# Pairing with a Strand Edge: A Minibinder for a PqqD Family Chaperone

A tryptophan flanked by a tyrosine and an alanine gives this site its character: a broad aromatic side chain on a short strand, with an aspartate close by. The target is a lasso peptide biosynthesis chaperone of the PqqD family, from Streptomyces. Such proteins typically hold the leader part of a precursor peptide while enzymes modify the rest.

Target sequence: MTVKLRGHVSLAPTEDGVALLDEDSGDYWALNPTGAVVLRTLLDGGTPGEATRQIAQEYSVDAGTAQHDVEELVAALRRARLIETTPGGPQGDDPR

Starting binder, 91 residues: MKELRATVYIPESEVPESRRLKLIEKLLELRPEIEGAPMLKVSLRPVEDEDGEELLRITLTVYTDREGITKEVEFVNEETGNTITLNFIIN

In silico complex, binder last:
């Protein structure tokens, strides 16, 4: 899964997490520190599994709880139209 | 995850266009004060009341699985000294 911000969404760091601006709606969003870690991991090209391990370690929660939280956050961000997801990531194969 | 909303109206003159980003930043800083709220949305919308007064509708939407959280936030308009108070309840 590859995760990108939608083209109308801008991201700014905040003291405790991250803020997102939806330039189409003019709405502003703030994510908690866990959400900021997950989002930054995914935007940097990480997998949901990597994000799960990161927040499980950083916040001392079991992996199953962390996985559920990652999945719920991604779903919420998609529903808010803040991110796009692409199964399997970008196709980068060049048949040579 | 639940969506819980709080809305307040203030005169548009209390927050001129040049100062709205600062208000938004202050409102977004509420998110860490609300336990169990992974996401917070802030919306500002110019509206006009029935007397023609120009108002700013400020809506906070809290996304949470928790209940029973109450938060009150005060802003002071430093140009006028007026205080903006927002109350939202997560039940």
């Amino acid at each position: 899964m590859t995760v990108k911000l939608r083209g109308h969404v801008s991201l700014a760091p905040t003291e405790d997490g991250v803020a997102l601006l939806d330039e189409d709606s003019g709405d502003y969003w703030a994510l908690n520190p866990t959400g900021a870690v997950v989002l930054r991991t995914l935007l940097d090209g990480g997998t949901p599994g990597e994000a799960t391990r990161q927040i499980a370690q950083e916040y001392s929660v079991d992996a199953g709880t962390a996985q559920h939280d990652v999945e719920e956050l991604v779903a919420a961000l998609r529903r808010a139209r803040l991110i796009e997801t692409t199964p399997g990531g970008p196709q980068g194969d060049d048949p040579r | 995850m639940k969506e819980l909303r709080a809305t307040v109206y203030i005169p548009e003159s209390e927050v001129p266009e040049s100062r709205r980003l600062k208000l938004i930043e202050k409102l977004l800083e509420l998110r860490p004060e609300i336990e169990g709220a992974p996401m917070l949305k802030v919306s500002l919308r110019p509206v006009e009341d029935e007397d023609g007064e120009e108002l700013l509708r400020i809506t906070l939407t809290v996304y949470t699985d928790r209940e029973g959280i109450t938060k009150e936030v005060e802003f002071v308009n430093e140009e006028t000294g007026n205080t903006i108070t927002l109350n939202f309840i997560i039940n």

The tryptophan is target Trp29, in the strand Asp27 to Leu31. The binder lays its own strand, Met39 to Ser43, alongside. Binder Met39, Lys41, Leu28 and Tyr63 all touch Trp29, while binder Arg45 reaches Asp27. A binder loop, residues 31 to 38, runs past target Asn32.

No one has measured binding here: structures and outcomes alike are computed by a structure prediction model.

## The paired strand and the helix beside it

Step 1 makes two changes, L21E and L40I. Leu21, on the binder's first helix, only grazes target Tyr28. Leu40, in the paired strand, shares a backbone hydrogen bond with target Ala30. The new design is expected to be a stronger binder, and it becomes the template. Glu21 has no steady contact with the target, and Ile40 keeps the backbone bond. Leucine and isoleucine match in size and polarity, so the contacts do not explain the gain or say which change earns it.

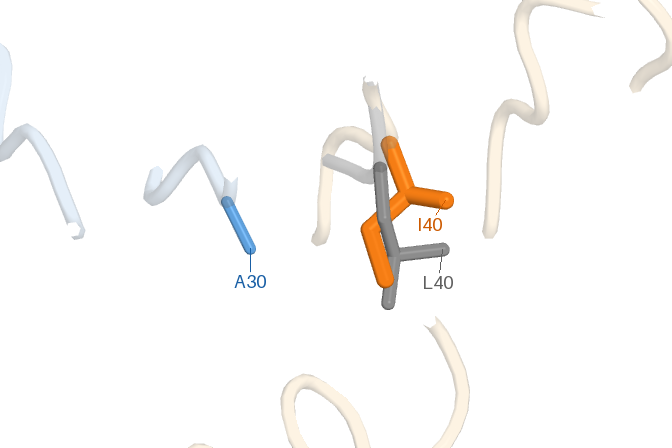
L40I beside target Ala30, with the old side chain gray, the new one orange and the target blue. In every panel, a dashed line is a polar contact in that particular model; some don't hold up in repeat predictions, and the text doesn't count them.

Step 2 combines I24R and I40V. Helix residue Ile24 rests on target Tyr28; Ile40 is the strand residue just introduced. The pair is expected to be a weaker binder than the template, which stays. Arg24 still lies on Tyr28, Val40 keeps its backbone bond, and binder Lys41 gains a salt bridge with target Asp27. One position has swapped a greasy side chain for a charged one and the other has lost bulk; either could be responsible.

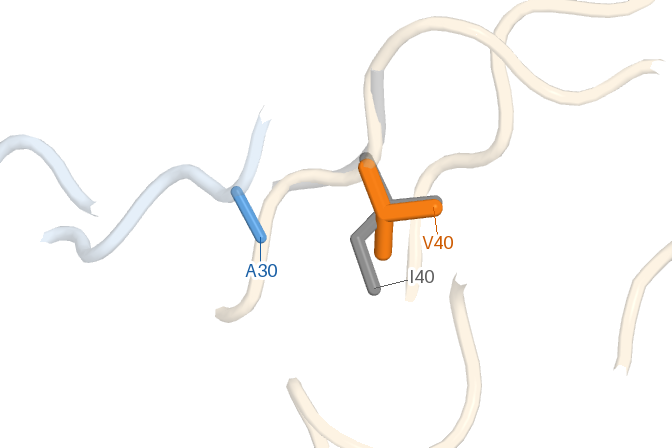
I40V beside target Ala30.

## The loop near Asp16

Step 3 is a single change, R31F. In the template, Arg31 forms a salt bridge with target Asp16 and lies against Ala30, Leu31 and Asn32. With phenylalanine there, the design is expected to be a much weaker binder, so the template stands. Phe31 touches only Ala30. Elsewhere, binder Met1 loses a backbone hydrogen bond to target Glu72 and Leu28 loses Trp29, though Lys41 again pairs with Asp27. A likely reason is that the uncharged ring gives up both the salt bridge and most of the packing.

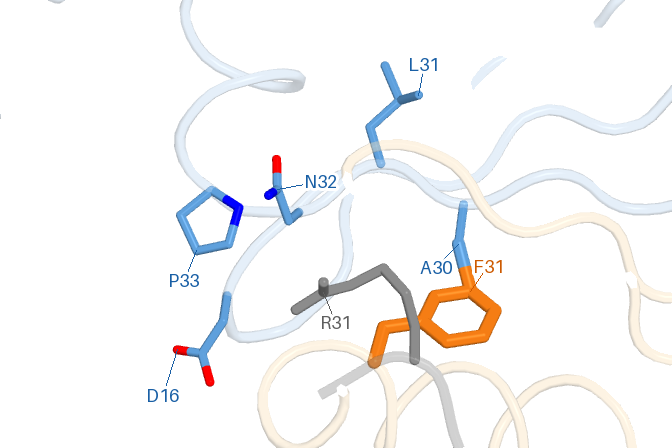
R31F among target Asp16, Ala30, Leu31, Asn32 and Pro33.

Step 4 tries E3D with R31T. Glu3, on the binder's first strand, forms a salt bridge with target Arg79; Arg31 holds the contacts just described. The prediction is again for a weaker binder, and the template is kept. Asp3 has no steady contact. Thr31 still touches Ala30, Leu31 and Asn32, but cannot pair with Asp16. Two salt bridges vanish together, which probably matters, though their shares cannot be separated.

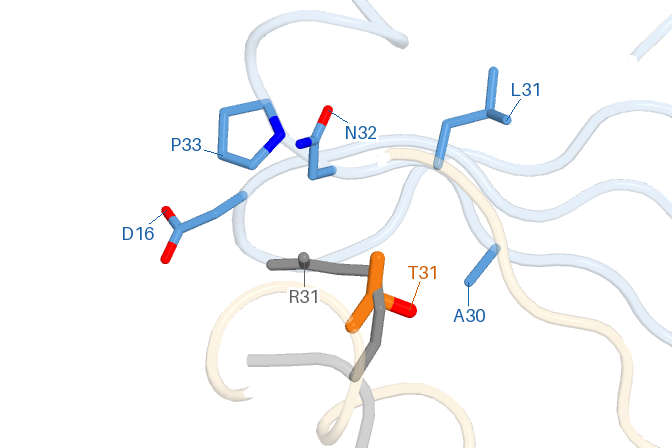
R31T among target Asp16, Ala30, Leu31, Asn32 and Pro33.

## The strand opposite Ala30

Step 5 returns to the strand with I40F. Ile40 offers target Ala30 a backbone hydrogen bond and little steady side-chain contact. The modelled result is a much weaker binder, so the template does not change. Phe40 keeps the bond and now packs against Ala30. Around it, however, Met1 loses its bond to Glu72, Leu28 its contact with Trp29, and binder Pro32 its contact with Asp16. The larger ring may be too bulky here, disturbing its neighbors.

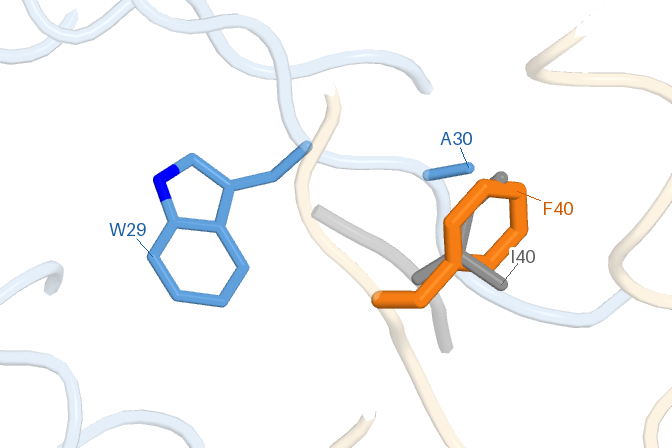
I40F beside target Trp29 and Ala30.

## The loop facing Asn32

Step 6 pairs R31M with P38S. Arg31 has its salt bridge and packing as before; Pro38, where the loop meets the strand, shares a backbone hydrogen bond with target Asn32. Binding is expected to be about the same, and the template remains. Met31 covers Ala30, Leu31 and Asn32 without the salt bridge, and Ser38 keeps the backbone bond. Methionine's long, greasy side chain may preserve enough packing to offset the lost charge, but the serine could also contribute.

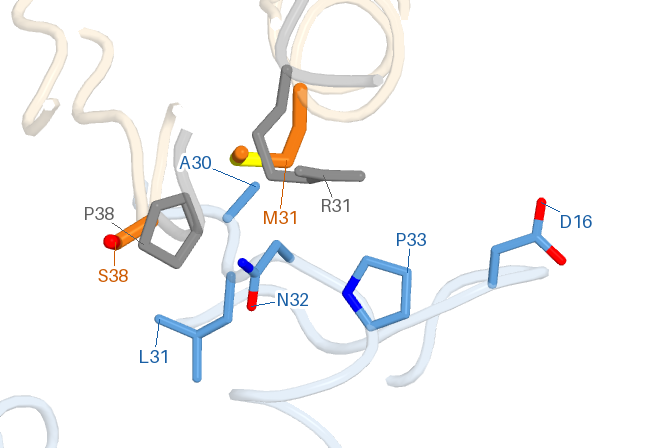
R31M and P38S, with target Asp16, Ala30, Leu31, Asn32 and Pro33.

Step 7 changes position 38 alone: P38G. The residue's part in the interface is that same backbone bond to Asn32. Glycine here is expected to make a weaker binder, and the template is retained. Gly38 still makes the bond and no other contact shifts, so the contacts do not explain the drop.

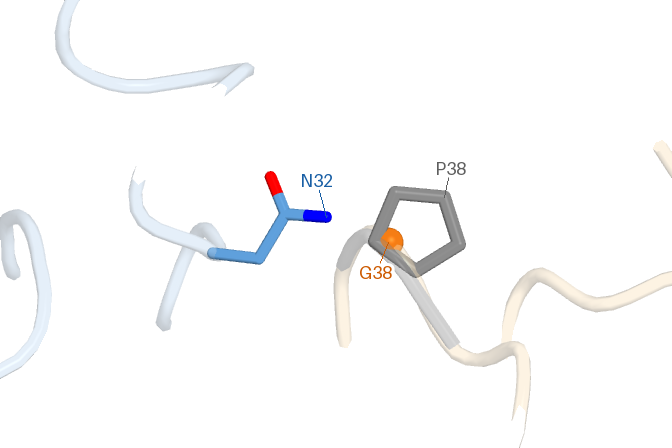
P38G beside target Asn32.

Step 8 moves one residue back, to A37P. Ala37 has no steady contact with the target. The altered design is expected to be a much weaker binder; the template holds. Pro37 touches nothing either, so any harm is indirect. Met1 loses its bond to Glu72, Leu28 lets go of Trp29, and Pro32 leaves Asp16, even as Met39 gains target Leu77. Why a proline here should have these effects is not clear from the contacts.

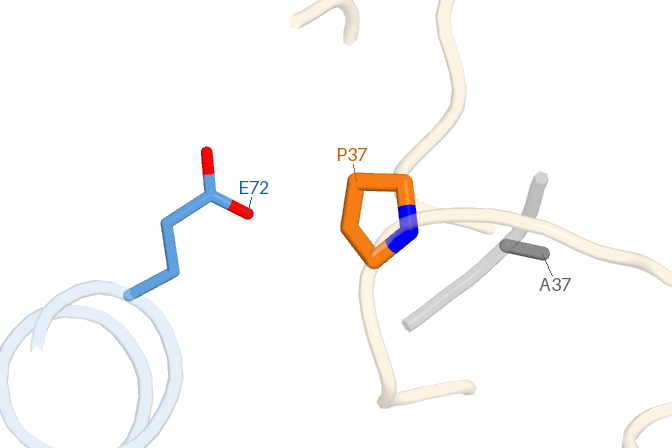
A37P near target Glu72, with the old binder laid onto the new pose.

## A strand away from the target

Step 9 is I69M, on the binder's fourth strand. Ile69 has no steady contact with the target. Even so, the design with methionine is expected to be a stronger binder, and it is the new template. Met69 does not touch the target either. The one visible difference is a salt bridge between Lys41 and Asp27, which also appeared in weaker designs, so it is a doubtful explanation.

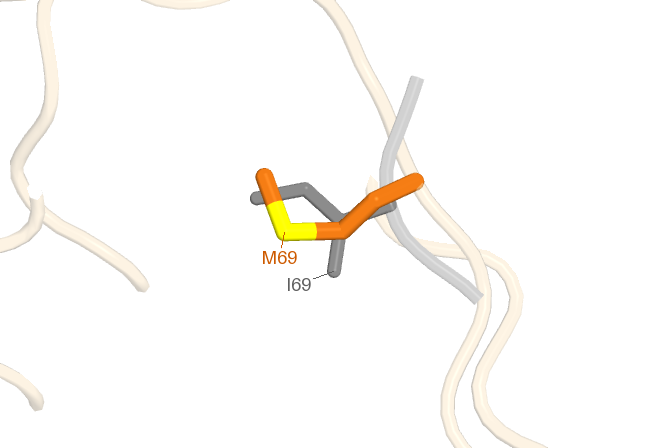
I69M, with no target residue close enough to be drawn.

## The loop between Asn32 and Leu73

Step 10 revisits position 38 with P38A. Pro38 still contributes its backbone hydrogen bond to target Asn32. The change is expected to give a stronger binder, and the template now carries Ala38. The backbone bond remains, while the salt bridge between Lys41 and Asp27 disappears. Nothing in the contacts accounts for the gain.

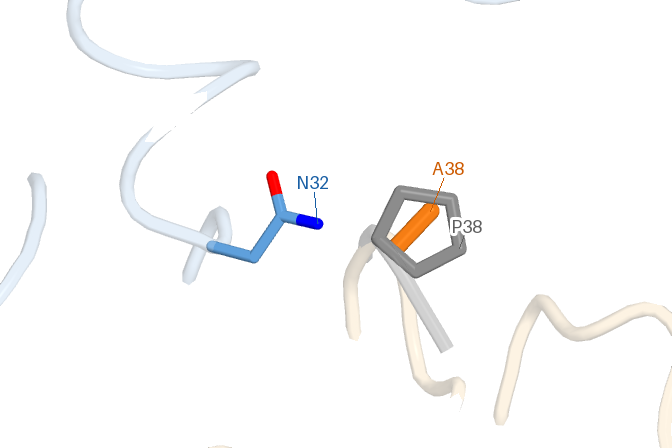
P38A beside target Asn32.

Step 11 combines A37P and I40L. Ala37 now lightly touches target Asn32, and Ile40 keeps its backbone bond with Ala30. Together the changes are expected to yield a much weaker binder, so they are dropped. Yet Pro37 now packs against target Thr34, Asp69 and Leu73, Leu40 keeps the backbone bond, and Met39 gains Leu73 and Leu77. Met1 loses Glu72 and Arg31 loses Ala30. More contact does not mean stronger predicted binding, and neither change can be singled out.

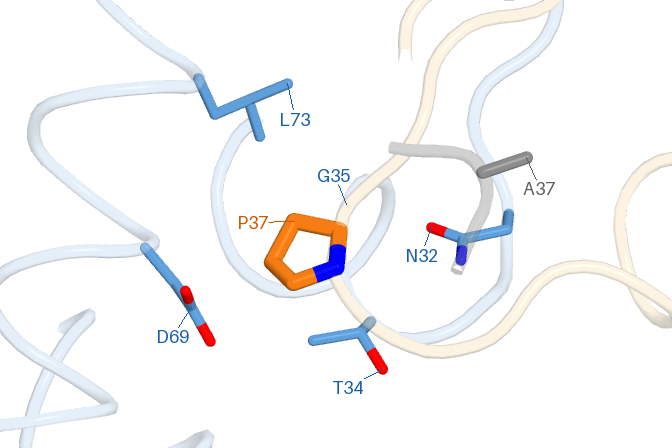
A37P among target Asn32, Thr34, Gly35, Asp69 and Leu73, with the old binder laid onto the new pose.

Step 12 joins A37P to A38G. Ala37 has its light touch on Asn32, and Ala38 its backbone bond to the same residue. This pair is expected to be a stronger binder, and it becomes the template. Pro37 packs on Thr34, Asp69 and Leu73. Gly38 keeps its bond and adds another from its backbone to Asn32; the backbones of Pro32 and Glu35 now bond to Asn32 and Thr34. With no side chain, glycine may let the loop sit closer. The credit belongs to the pair.

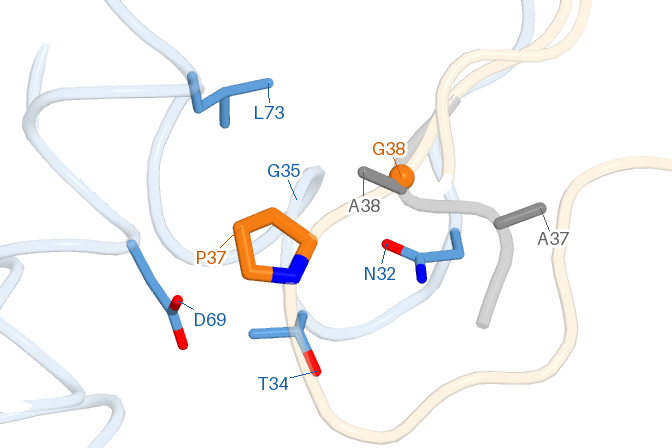
A37P and A38G among target Asn32, Thr34, Gly35, Asp69 and Leu73, with the old binder laid onto the new pose.

## The loop backbone and the strand at Tyr28

Step 13 brings E35A and V42I. Glu35 makes a backbone hydrogen bond to target Thr34; Val42 pairs through its backbone with Tyr28. The outcome is an expected much weaker binder, and the template stays. Ala35 loses the bond and only brushes Asn32, while Ile42 keeps its pairing. The lost bond may contribute, but the bulkier Ile42 cannot be ruled out.

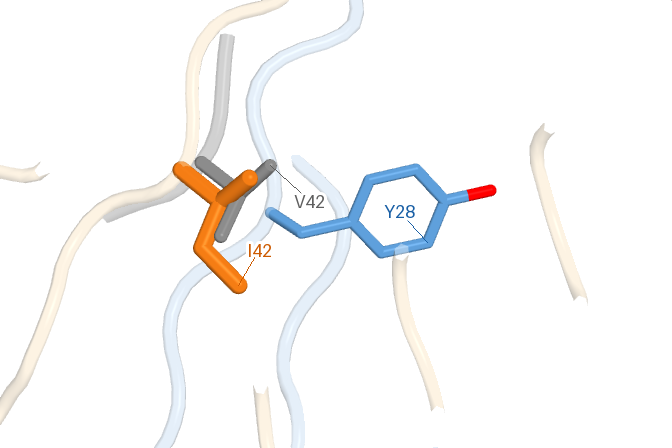
V42I beside target Tyr28.

Step 14 tests P37M with I40L. Pro37 packs on Thr34, Asp69 and Leu73; Ile40 both bonds to and packs on Ala30. This version, too, is expected to be a much weaker binder, and the template is unchanged. Met37 touches more of the target, adding Gly35 and Val38, but Leu40 loses its packing. The backbone bonds from Pro32 and Glu35 also go, as does Leu28's contact with Trp29. The longer methionine may disturb the loop, though Leu40 shares the suspicion.

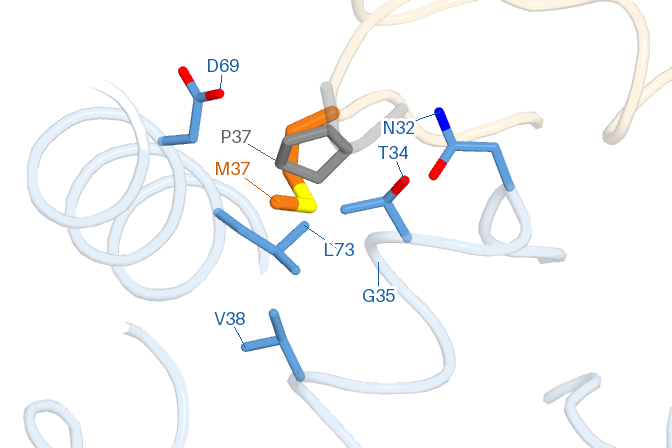
P37M among target Asn32, Thr34, Gly35, Val38, Asp69 and Leu73.

## The strand end near Asp27

Step 15 is R45P. Arg45's side chain hydrogen-bonds to the backbone of target Ser25 and forms a salt bridge with Asp27. Without it, the design is expected to be a much weaker binder, and the template keeps its arginine. Pro45 has no steady contact. The probable reason is direct: an uncharged side chain cannot pair with Asp27.

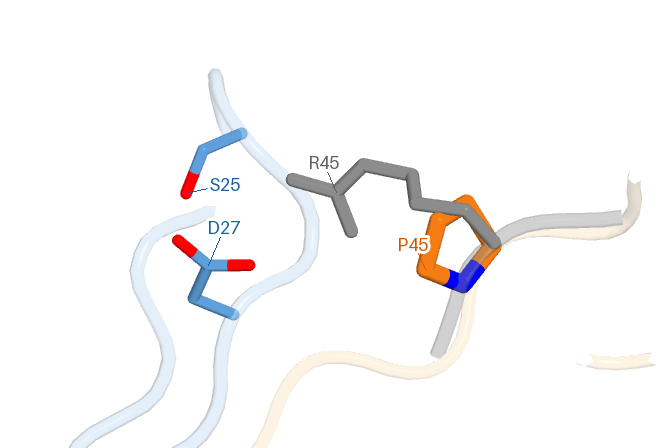
R45P near target Ser25 and Asp27.

## The helix at Tyr28 and the loop at Asp69

Step 16 sets I24V beside P37N. Ile24 rests on target Tyr28, and Pro37 on Thr34, Asp69 and Leu73. The combination is expected to be a much weaker binder, leaving the template as it was. Val24 stays on Tyr28. Asn37 hydrogen-bonds to Asp69 but loses Thr34 and Leu73, while Leu28 loses both Tyr28 and Trp29. Polar asparagine probably suits this greasy contact less well, but the smaller Val24 may also matter.

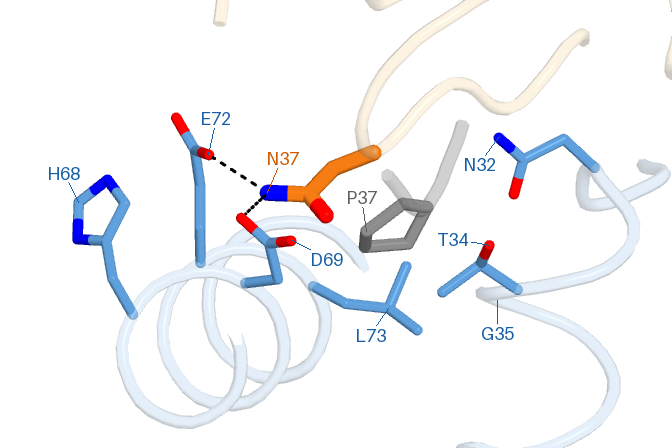
P37N among target Asn32, Thr34, Gly35, His68, Asp69, Glu72 and Leu73.

## The whole interface

The best design is the template from step 12. It carries L21E, A37P, P38G, L40I and I69M relative to the start, and is expected to be a far stronger binder than that start.

Best design: MKELRATVYIPESEVPESRREKLIEKLLELRPEIEGPGMIKVSLRPVEDEDGEELLRITLTVYTDREGMTKEVEFVNEETGNTITLNFIIN

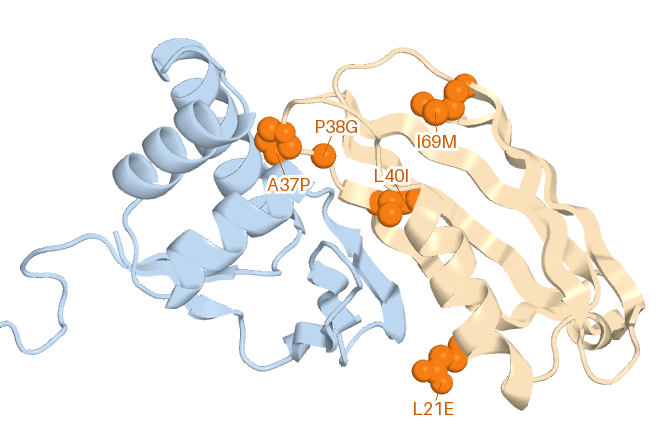
The whole complex, target pale blue and binder pale orange, with the side chains that differ from the start as orange spheres.

## What this target wants from a binder

The predictions favor a strand paired with target residues 28 to 32, with greasy side chains around Trp29: Leu28, Met39 and Tyr63. Several much weaker designs lose Leu28's contact with Trp29. At position 40, isoleucine is preferred; phenylalanine alone is much worse, while valine and leucine did poorly only in company with other changes. Ile24 suits Tyr28, with the same caveat about its replacements.

Charge matters at the edges. Arg45 answers Asp27, and its loss is costly by itself. Arg31 answers Asp16; phenylalanine is a poor substitute, though methionine, alongside another change, held level. The salt bridge from Lys41 comes and goes without tracking the outcome.

In the loop, Pro37 and Gly38 are favored as a pair: each was predicted to weaken binding when introduced alone into an earlier template. The advice is to avoid bulk opposite Ala30, to keep the charges facing Asp16 and Asp27, and not to judge a change by its number of contacts.